A minibinder for a KTSC domain-containing protein, edit by edit

The starting design is a helical minibinder of 71 residues, modelled against a KTSC domain-containing protein from Bacteroidota. All structures and binding effects here come from computation, with nothing measured.

The target sequence, which may be one domain of the protein: MYTLEDFRVMPFEKKCDVITFSGNYLSQRTLSDCKVFLYFTDGFFIEVFYSPRYQKVLMINAFEKTLGLEPYLDRISLADLGV

The starting design: MRRSREFYLRIYEEFLREYGDKREAFRAFARYAKEKLAERGIDLYDAASDPDLDEEVIDLILIVALLFSMQ

Here is the predicted structure of the unmutated complex.
Amino acid sequence: MYTLEDFRVMPFEKKCDVITFSGNYLSQRTLSDCKVFLYFTDGFFIEVFYSPRYQKVLMINAFEKTLGLEPYLDRISLADLGV
Amino acid sequence: MRRSREFYLRIYEEFLREYGDKREAFRAFARYAKEKLAERGIDLYDAASDPDLDEEVIDLILIVALLFSMQ
Repeated sequence: MYTLEDFRVMPFEKKCDVITFSGNYLSQRTLSDCKVFLYFTDGFFIEVFYSPRYQKVLMINAFEKTLGLEPYLDRISLADLGV
Repeated sequence: MRRSREFYLRIYEEFLREYGDKREAFRAFARYAKEKLAERGIDLYDAASDPDLDEEVIDLILIVALLFSMQ
């Protein structure tokens, strides 16, 4: 449906819409005072940076290279990725 | 009983049909989500300090946060 490049140029509100209705949750991690939630959709990964203090999404990152999964490797089964 | 992400999205869609307005539907869903978390003894502020949130809790937190960001 959407490519990584299509997603990266979406307005922030549209990115939220895609994640809400199309994201498949994979994992979570903590980064400083944020929770980072990892999603998979349509061949790429999305990281949602959530601030509990401000109760809001601060940033959304997307990547397709397996290097981006390194912070999550002790939490993710490769079977969950369909490999 | 654990509910899926789709279950909670359907509840939001029911609020959309009821109110006919995204902002009002969001407010109704946020109240609903807070009540569901509270029934489990989970406060939204405290939940973020838990390093291993279960998926149902994550779904409620993020649906609220993502819908808010779309307002």

The binder lays its fourth helix across the target. Binder Glu55, Ile58, Ile61, Leu62 and Ala65 cover strands bearing target Tyr25, Phe37, Tyr39 and Tyr50, while binder Leu66, Ser69 and Met70 meet the target helix around Cys16. Arg5 and Leu9, from the binder's first helix, reach that same helix near Thr20. In the binder's third helix, Tyr45 and Ala48 rest against target Gln55 and Pro52, and the following loop makes polar contacts with target Gln28, Lys35 and Arg75. Each trial edits the running best, initially this design, and is compared with it. Edits always name binder residues.

Trial 1 combines p.Arg5Glu and p.Ile58Leu, and computed binding goes down sharply. Binder Arg5 had hydrogen-bonded to the backbone of target Ile19 and Thr20, and binder Ile58 had lain against target Tyr25 and Phe37. The variant cannot be placed reliably, so its contacts are unknown. Glutamate cannot donate hydrogen bonds to backbone carbonyls as arginine does, a plausible cost, but either edit could be responsible.

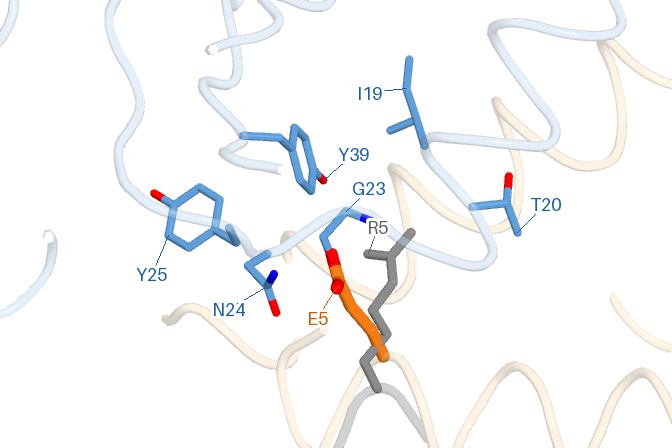
The p.Arg5Glu edit is overlaid on the earlier pose near target Ile19, Thr20 and Gly23, with the old side chain gray, the new one orange and target residues blue. Throughout, dashed lines are the polar contacts of just the one model drawn; some don't hold up in repeat predictions, and the text doesn't count them.

Trial 2 pairs p.Tyr45Thr with p.Ile58Phe, and predicted affinity is far lower. No dependable arrangement of the complex emerges. Threonine may be too short to replace binder Tyr45 against target Gln55, and a phenyl ring may crowd target Tyr25 and Phe37 where isoleucine fitted. The trial does not separate these possibilities.

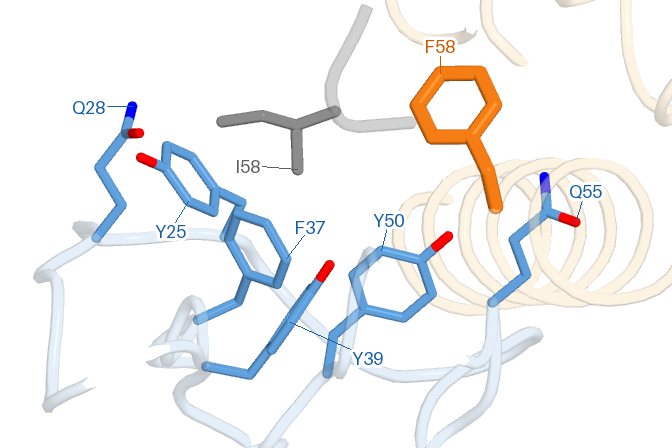
The p.Ile58Phe edit is superimposed on the earlier pose beside target Tyr25, Phe37 and Tyr39.

Trial 3 makes p.Leu9Arg, p.Asp52Glu and p.Ser69Ala, a set predicted to be very harmful. Previously, binder Leu9 touched target Thr20 and Phe21, binder Asp52 formed a salt bridge with target Arg75, and binder Ser69 sat against target Phe12 and Cys16. How the variant sits is uncertain. Putting a charge into a largely nonpolar contact is the most drastic change chemically, though the subtler edits may also contribute.

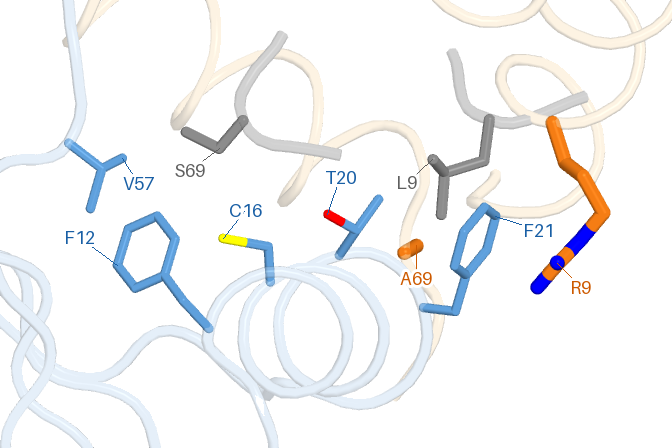
The p.Ser69Ala and p.Leu9Arg edits are laid onto the earlier pose with target Phe12, Cys16, Thr20 and Phe21.

Trial 4 makes p.Tyr45Gly alone, which is predicted to destabilize the complex greatly. The ring that lay against target Gln55 is gone, and the binder no longer finds a well-defined position. Glycine also favors helices poorly, so the loss could reflect a less stable third helix as well as the missing contact surface.

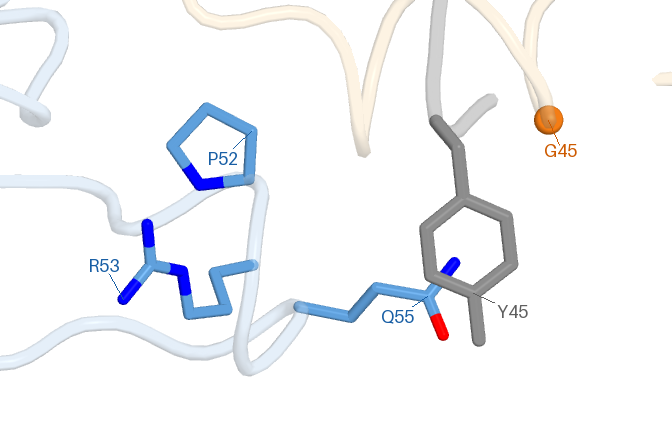
The p.Tyr45Gly edit appears on the earlier pose near target Pro52, Arg53 and Gln55.

With p.Ala65Leu in trial 5, computed binding goes down steeply. Binder Ala65 had presented just a methyl group to target Tyr50. The variant gives no trustworthy geometry, but a reasonable inference is that the fourth helix runs too close to the target here to admit leucine. Extra hydrophobic surface helps only where there is room for it.

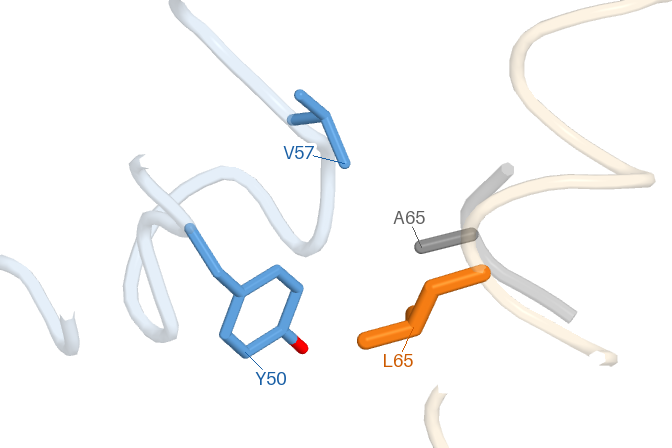
The p.Ala65Leu edit is shown with target Tyr50 and Val57.

Trial 6 joins p.Leu9Arg to p.Ser49Glu, and predicted affinity is much lower. Binder Ser49 had no consistent target contact, whereas Leu9 lay against target Thr20 and Phe21. Both variants with Arg9 lack a reliable placement, which casts suspicion on that edit, although neither tests it alone.

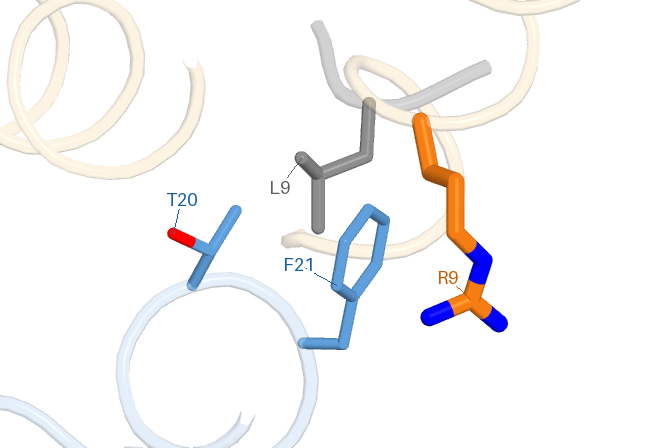
The p.Leu9Arg edit is overlaid on the earlier pose next to target Thr20 and Phe21.

Trial 7 introduces p.Leu9Tyr, p.Asp50Arg and p.Leu62Thr, together predicted to be strongly harmful. Binder Leu62 had nestled among target Phe37, Tyr39 and Tyr50, an aromatic patch that a small, polar threonine would probably cover poorly. Binder Asp50 had hydrogen-bonded through its backbone to target Lys35, so arginine there may bring like charges together. Tyrosine also adds bulk at binder position 9. With the new interface unresolved, all remain candidates.

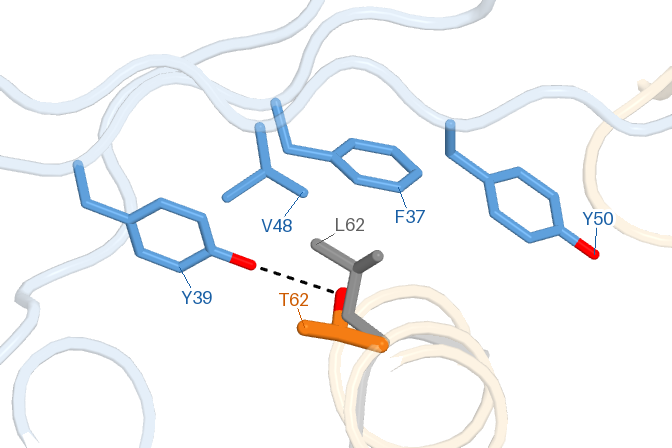
The p.Leu62Thr edit is shown among target Phe37, Tyr39, Val48 and Tyr50.

In trial 8, p.Ala48Ile, p.Pro51Trp and p.Leu66Tyr send computed binding far down. Binder Ala48 had met target Pro52, binder Pro51 had only grazed the target, and binder Leu66 had leaned on target Cys16, Ile19 and Thr20. Every replacement is larger, so crowding is plausible, but there is no firm model of the complex to show where.

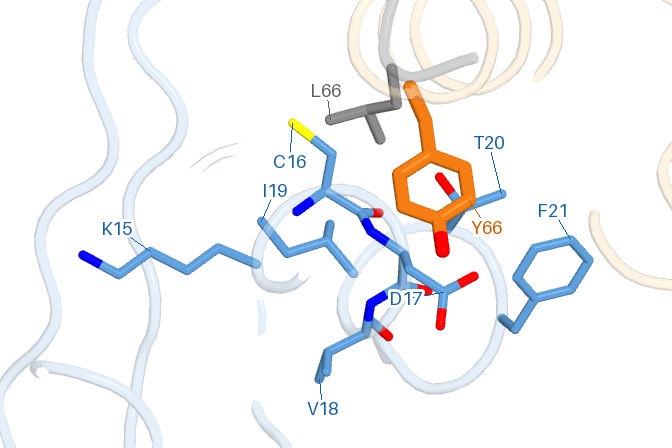
The p.Leu66Tyr edit is superimposed on the earlier pose by target Cys16, Ile19 and Thr20.

Trial 9 makes p.Leu66Ile, and predicted affinity is higher. Where leucine reached target Cys16, Ile19 and Thr20, isoleucine keeps only Cys16, and binder Met70 loses touch with target Cys16 and Asp17. These contacts do not explain the gain. Isoleucine branches closer to the backbone and may simply fit the target helix more comfortably. The variant with Ile66 becomes the running best.

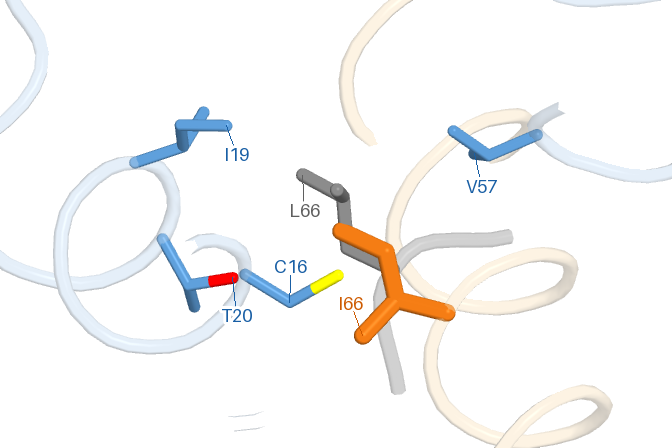
The p.Leu66Ile edit is shown with target Cys16, Ile19, Thr20 and Val57.

Trial 10 tests p.Tyr45Ser, which is predicted to destabilize the complex severely. As with glycine, removing the ring beside target Gln55 leaves the binder's placement in doubt. Serine retains a hydroxyl but has neither tyrosine's reach nor its flat surface. These single edits, along with the earlier threonine variant, suggest that the large side chain matters.

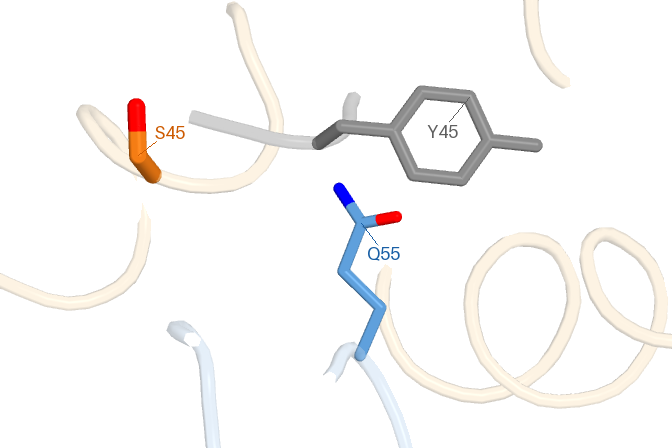
The p.Tyr45Ser edit is laid onto the earlier pose beside target Gln55.

Trial 11 combines p.Pro51Leu, p.Ile58Leu and p.Phe68His, and computed binding goes down a long way. Binder Pro51 had only brushed target Gln28 and Lys35, as had binder Phe68 with target Gln55. Binder Ile58 was well seated on target Tyr25 and Phe37, making its replacement the natural suspect, though the variant yields no credible contacts to check.

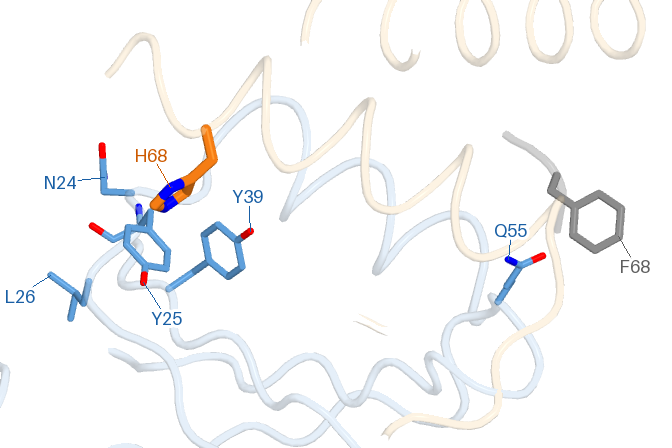
The p.Phe68His edit appears on the earlier pose with target Tyr25, Tyr39 and Gln55.

Trial 12 applies p.Ala65Leu, now alongside Ile66, and predicted affinity is far lower. Alanine's close approach to target Tyr50 again gives way to an uncertain complex. Changing the neighboring binder residue has apparently made no room for leucine.

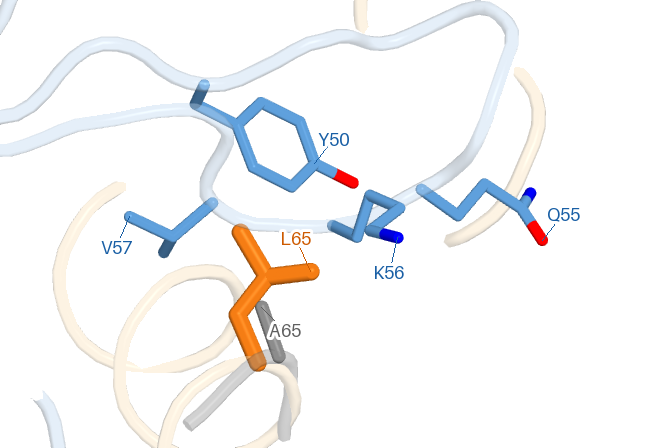
The p.Ala65Leu edit is overlaid on the earlier pose near target Tyr50, Gln55, Lys56 and Val57.

Trial 13 brings together p.Leu9Trp, p.Asp50Arg and p.Leu53Ser, and the combination is predicted to be very harmful. Binder Leu53 had made a backbone hydrogen bond to target Gln28 while resting against target Phe37. Serine could keep the bond but would offer little nonpolar surface. Tryptophan may be too bulky beside target Thr20 and Phe21, and arginine may again repel target Lys35. The variant has no settled position from which to judge.

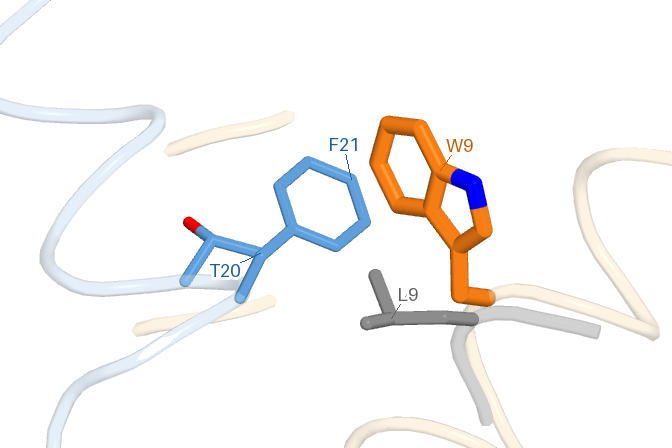
The p.Leu9Trp edit is superimposed on the earlier pose next to target Thr20 and Phe21.

Trial 14 combines p.Pro51Ser, p.Asp52Leu and p.Phe68Arg, and computed binding goes up. In the binder loop, Ser51 takes over from Asp50 in making a backbone hydrogen bond to target Lys35, and Leu52 trades the salt bridge for contact with target Gln28 and Arg75. Where binder Phe68 only skimmed target Gln55, Arg68 hydrogen-bonds to that residue's backbone and side chain and lies along it and target Lys56. Binder Ser69 also picks up contact with target Phe12. Arginine's long stem and hydrogen-donating tip seem suited to this polar stretch of strand, but this trial alone cannot assign credit. All three edits pass into the running best.

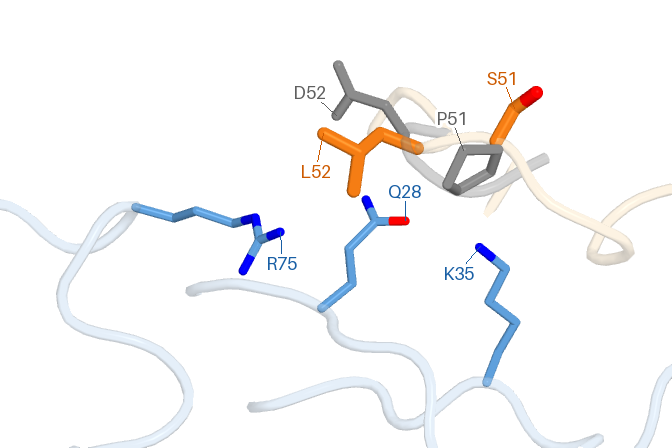
The p.Asp52Leu and p.Pro51Ser edits are shown with target Gln28, Lys35 and Arg75.

Trial 15 makes p.Arg5Lys, p.Leu52Glu and p.Ile58Val, and predicted affinity is lower. Binder Lys5 still bonds to the backbone of target Ile19 and Thr20 but misses Gly23, which arginine reaches in the running best. Binder Glu52 forms a salt bridge with target Arg75, and binder Val58 stays on target Tyr25 and Phe37. Binder Leu44 and Leu62 gain contact with target Gln55 and Tyr39, respectively. Lysine's narrower tip or valine's smaller surface may outweigh those additions, and the edits are not kept.

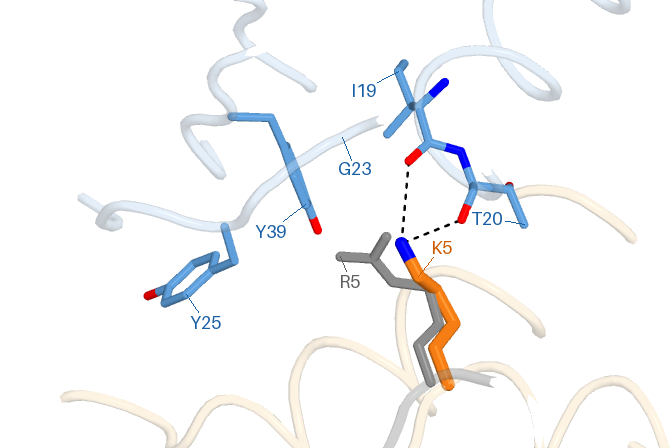
The p.Arg5Lys edit is shown near target Ile19, Thr20 and Gly23.

Trial 16 tests p.Ile58Leu alone, which is predicted to destabilize the complex greatly. Leucine still meets target Tyr25 and Phe37. Elsewhere, binder Ser51 loses its bond to target Lys35, while binder Ser69 gains one to the backbone of target Val57. That exchange hardly explains so large a drop, and the aromatic patch may be sensitive to side-chain shape. This edit could therefore account for much of the loss in trials 1 and 11, which weakens the case against its companions there.

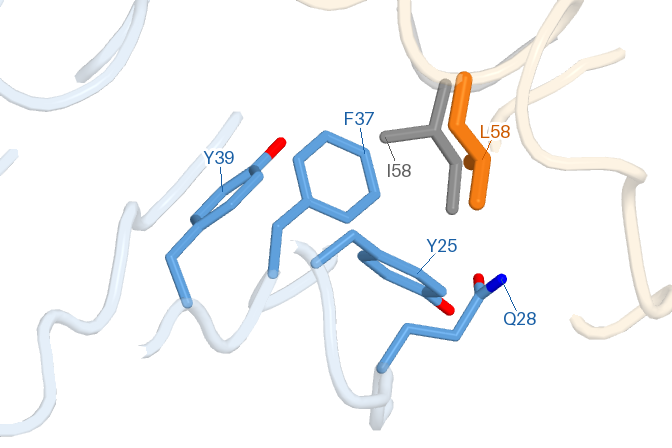
The p.Ile58Leu edit is shown against target Tyr25, Gln28, Phe37 and Tyr39.

Trial 17 makes p.Ser51Pro and p.Leu52Asp, a pair predicted to be helpful. The binder loop returns to its starting sequence: Asp52 regains its salt bridge with target Arg75, Pro51 makes a backbone hydrogen bond to the same arginine, and the bond to target Lys35 passes back to Asp50. Binder Ser69 bonds to the backbone of target Val57, and binder Met70 touches target Cys16 again. Proline may hold the loop in a shape that presents aspartate to its partner. This variant becomes the running best. It outranks the trial 9 design while differing from it only by Arg68, so the gain in trial 14 probably came from that arginine despite the loop edits.

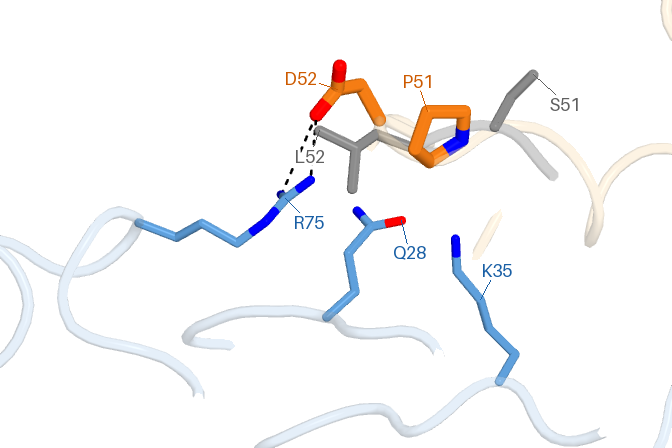
The p.Ser51Pro and p.Leu52Asp edits are shown with target Gln28, Lys35 and Arg75.

With p.Ala65Ile in trial 18, computed binding goes down sharply. Binder Ala65 had been tucked against target Tyr50 and Lys56, and the variant cannot be positioned with any assurance. Isoleucine fares as leucine did, pointing to size more than branching as the difficulty. Alanine stays.

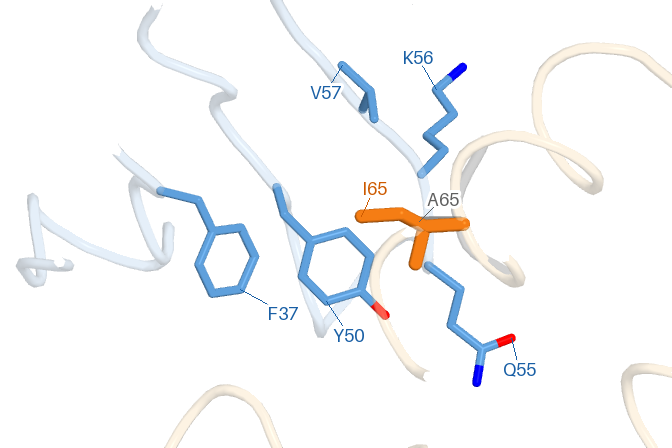
The p.Ala65Ile edit is shown near target Tyr50, Gln55, Lys56 and Val57.

The overall best is the trial 17 design, which differs from the start by p.Leu66Ile and p.Phe68Arg and has far higher predicted affinity, with a confidently modelled interface.

Its sequence: MRRSREFYLRIYEEFLREYGDKREAFRAFARYAKEKLAERGIDLYDAASDPDLDEEVIDLILIVAILRSMQ

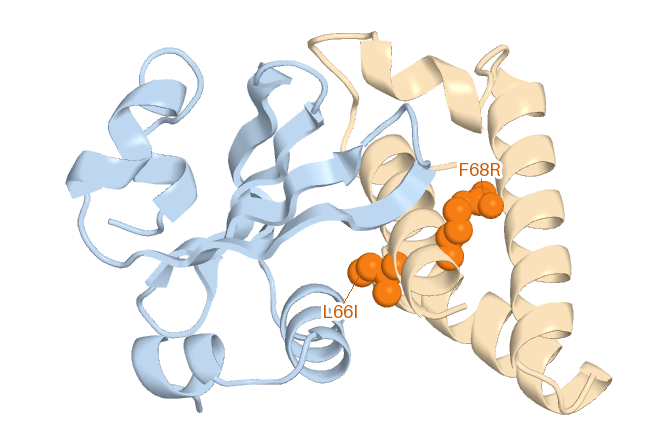
The whole final complex is shown with the target pale blue, the binder pale orange and the changed side chains, binder Ile66 and Arg68, as orange spheres.

Against this target, the predictions favor a closely fitted fourth helix with polar contacts around it. On that helix, they favor isoleucine at binder position 58 over target Tyr25 and Phe37, a small alanine at 65 against target Tyr50, isoleucine at 66 beside target Cys16, and arginine at 68 to hydrogen-bond with the backbone of target Gln55. Elsewhere they favor the large ring of binder Tyr45 against target Gln55, and the binder pair Pro51 and Asp52 facing target Arg75. Binder Arg5, bonding to the backbone around target Thr20, and the binder leucines at 9, 53 and 62 seem worth keeping, though they were changed only in combinations and Leu62 is not among the final design's steady contacts.

The predictions argue most clearly against enlarging binder Ala65, shrinking Tyr45 and exchanging Ile58 for leucine. More tentatively, they disfavor charged or bulky residues at binder position 9 and a positive charge at 50. Even leucine and isoleucine, identical in composition, differ in predicted binding at both 58 and 66, so a nonpolar side chain here needs a suitable shape as well as a suitable size.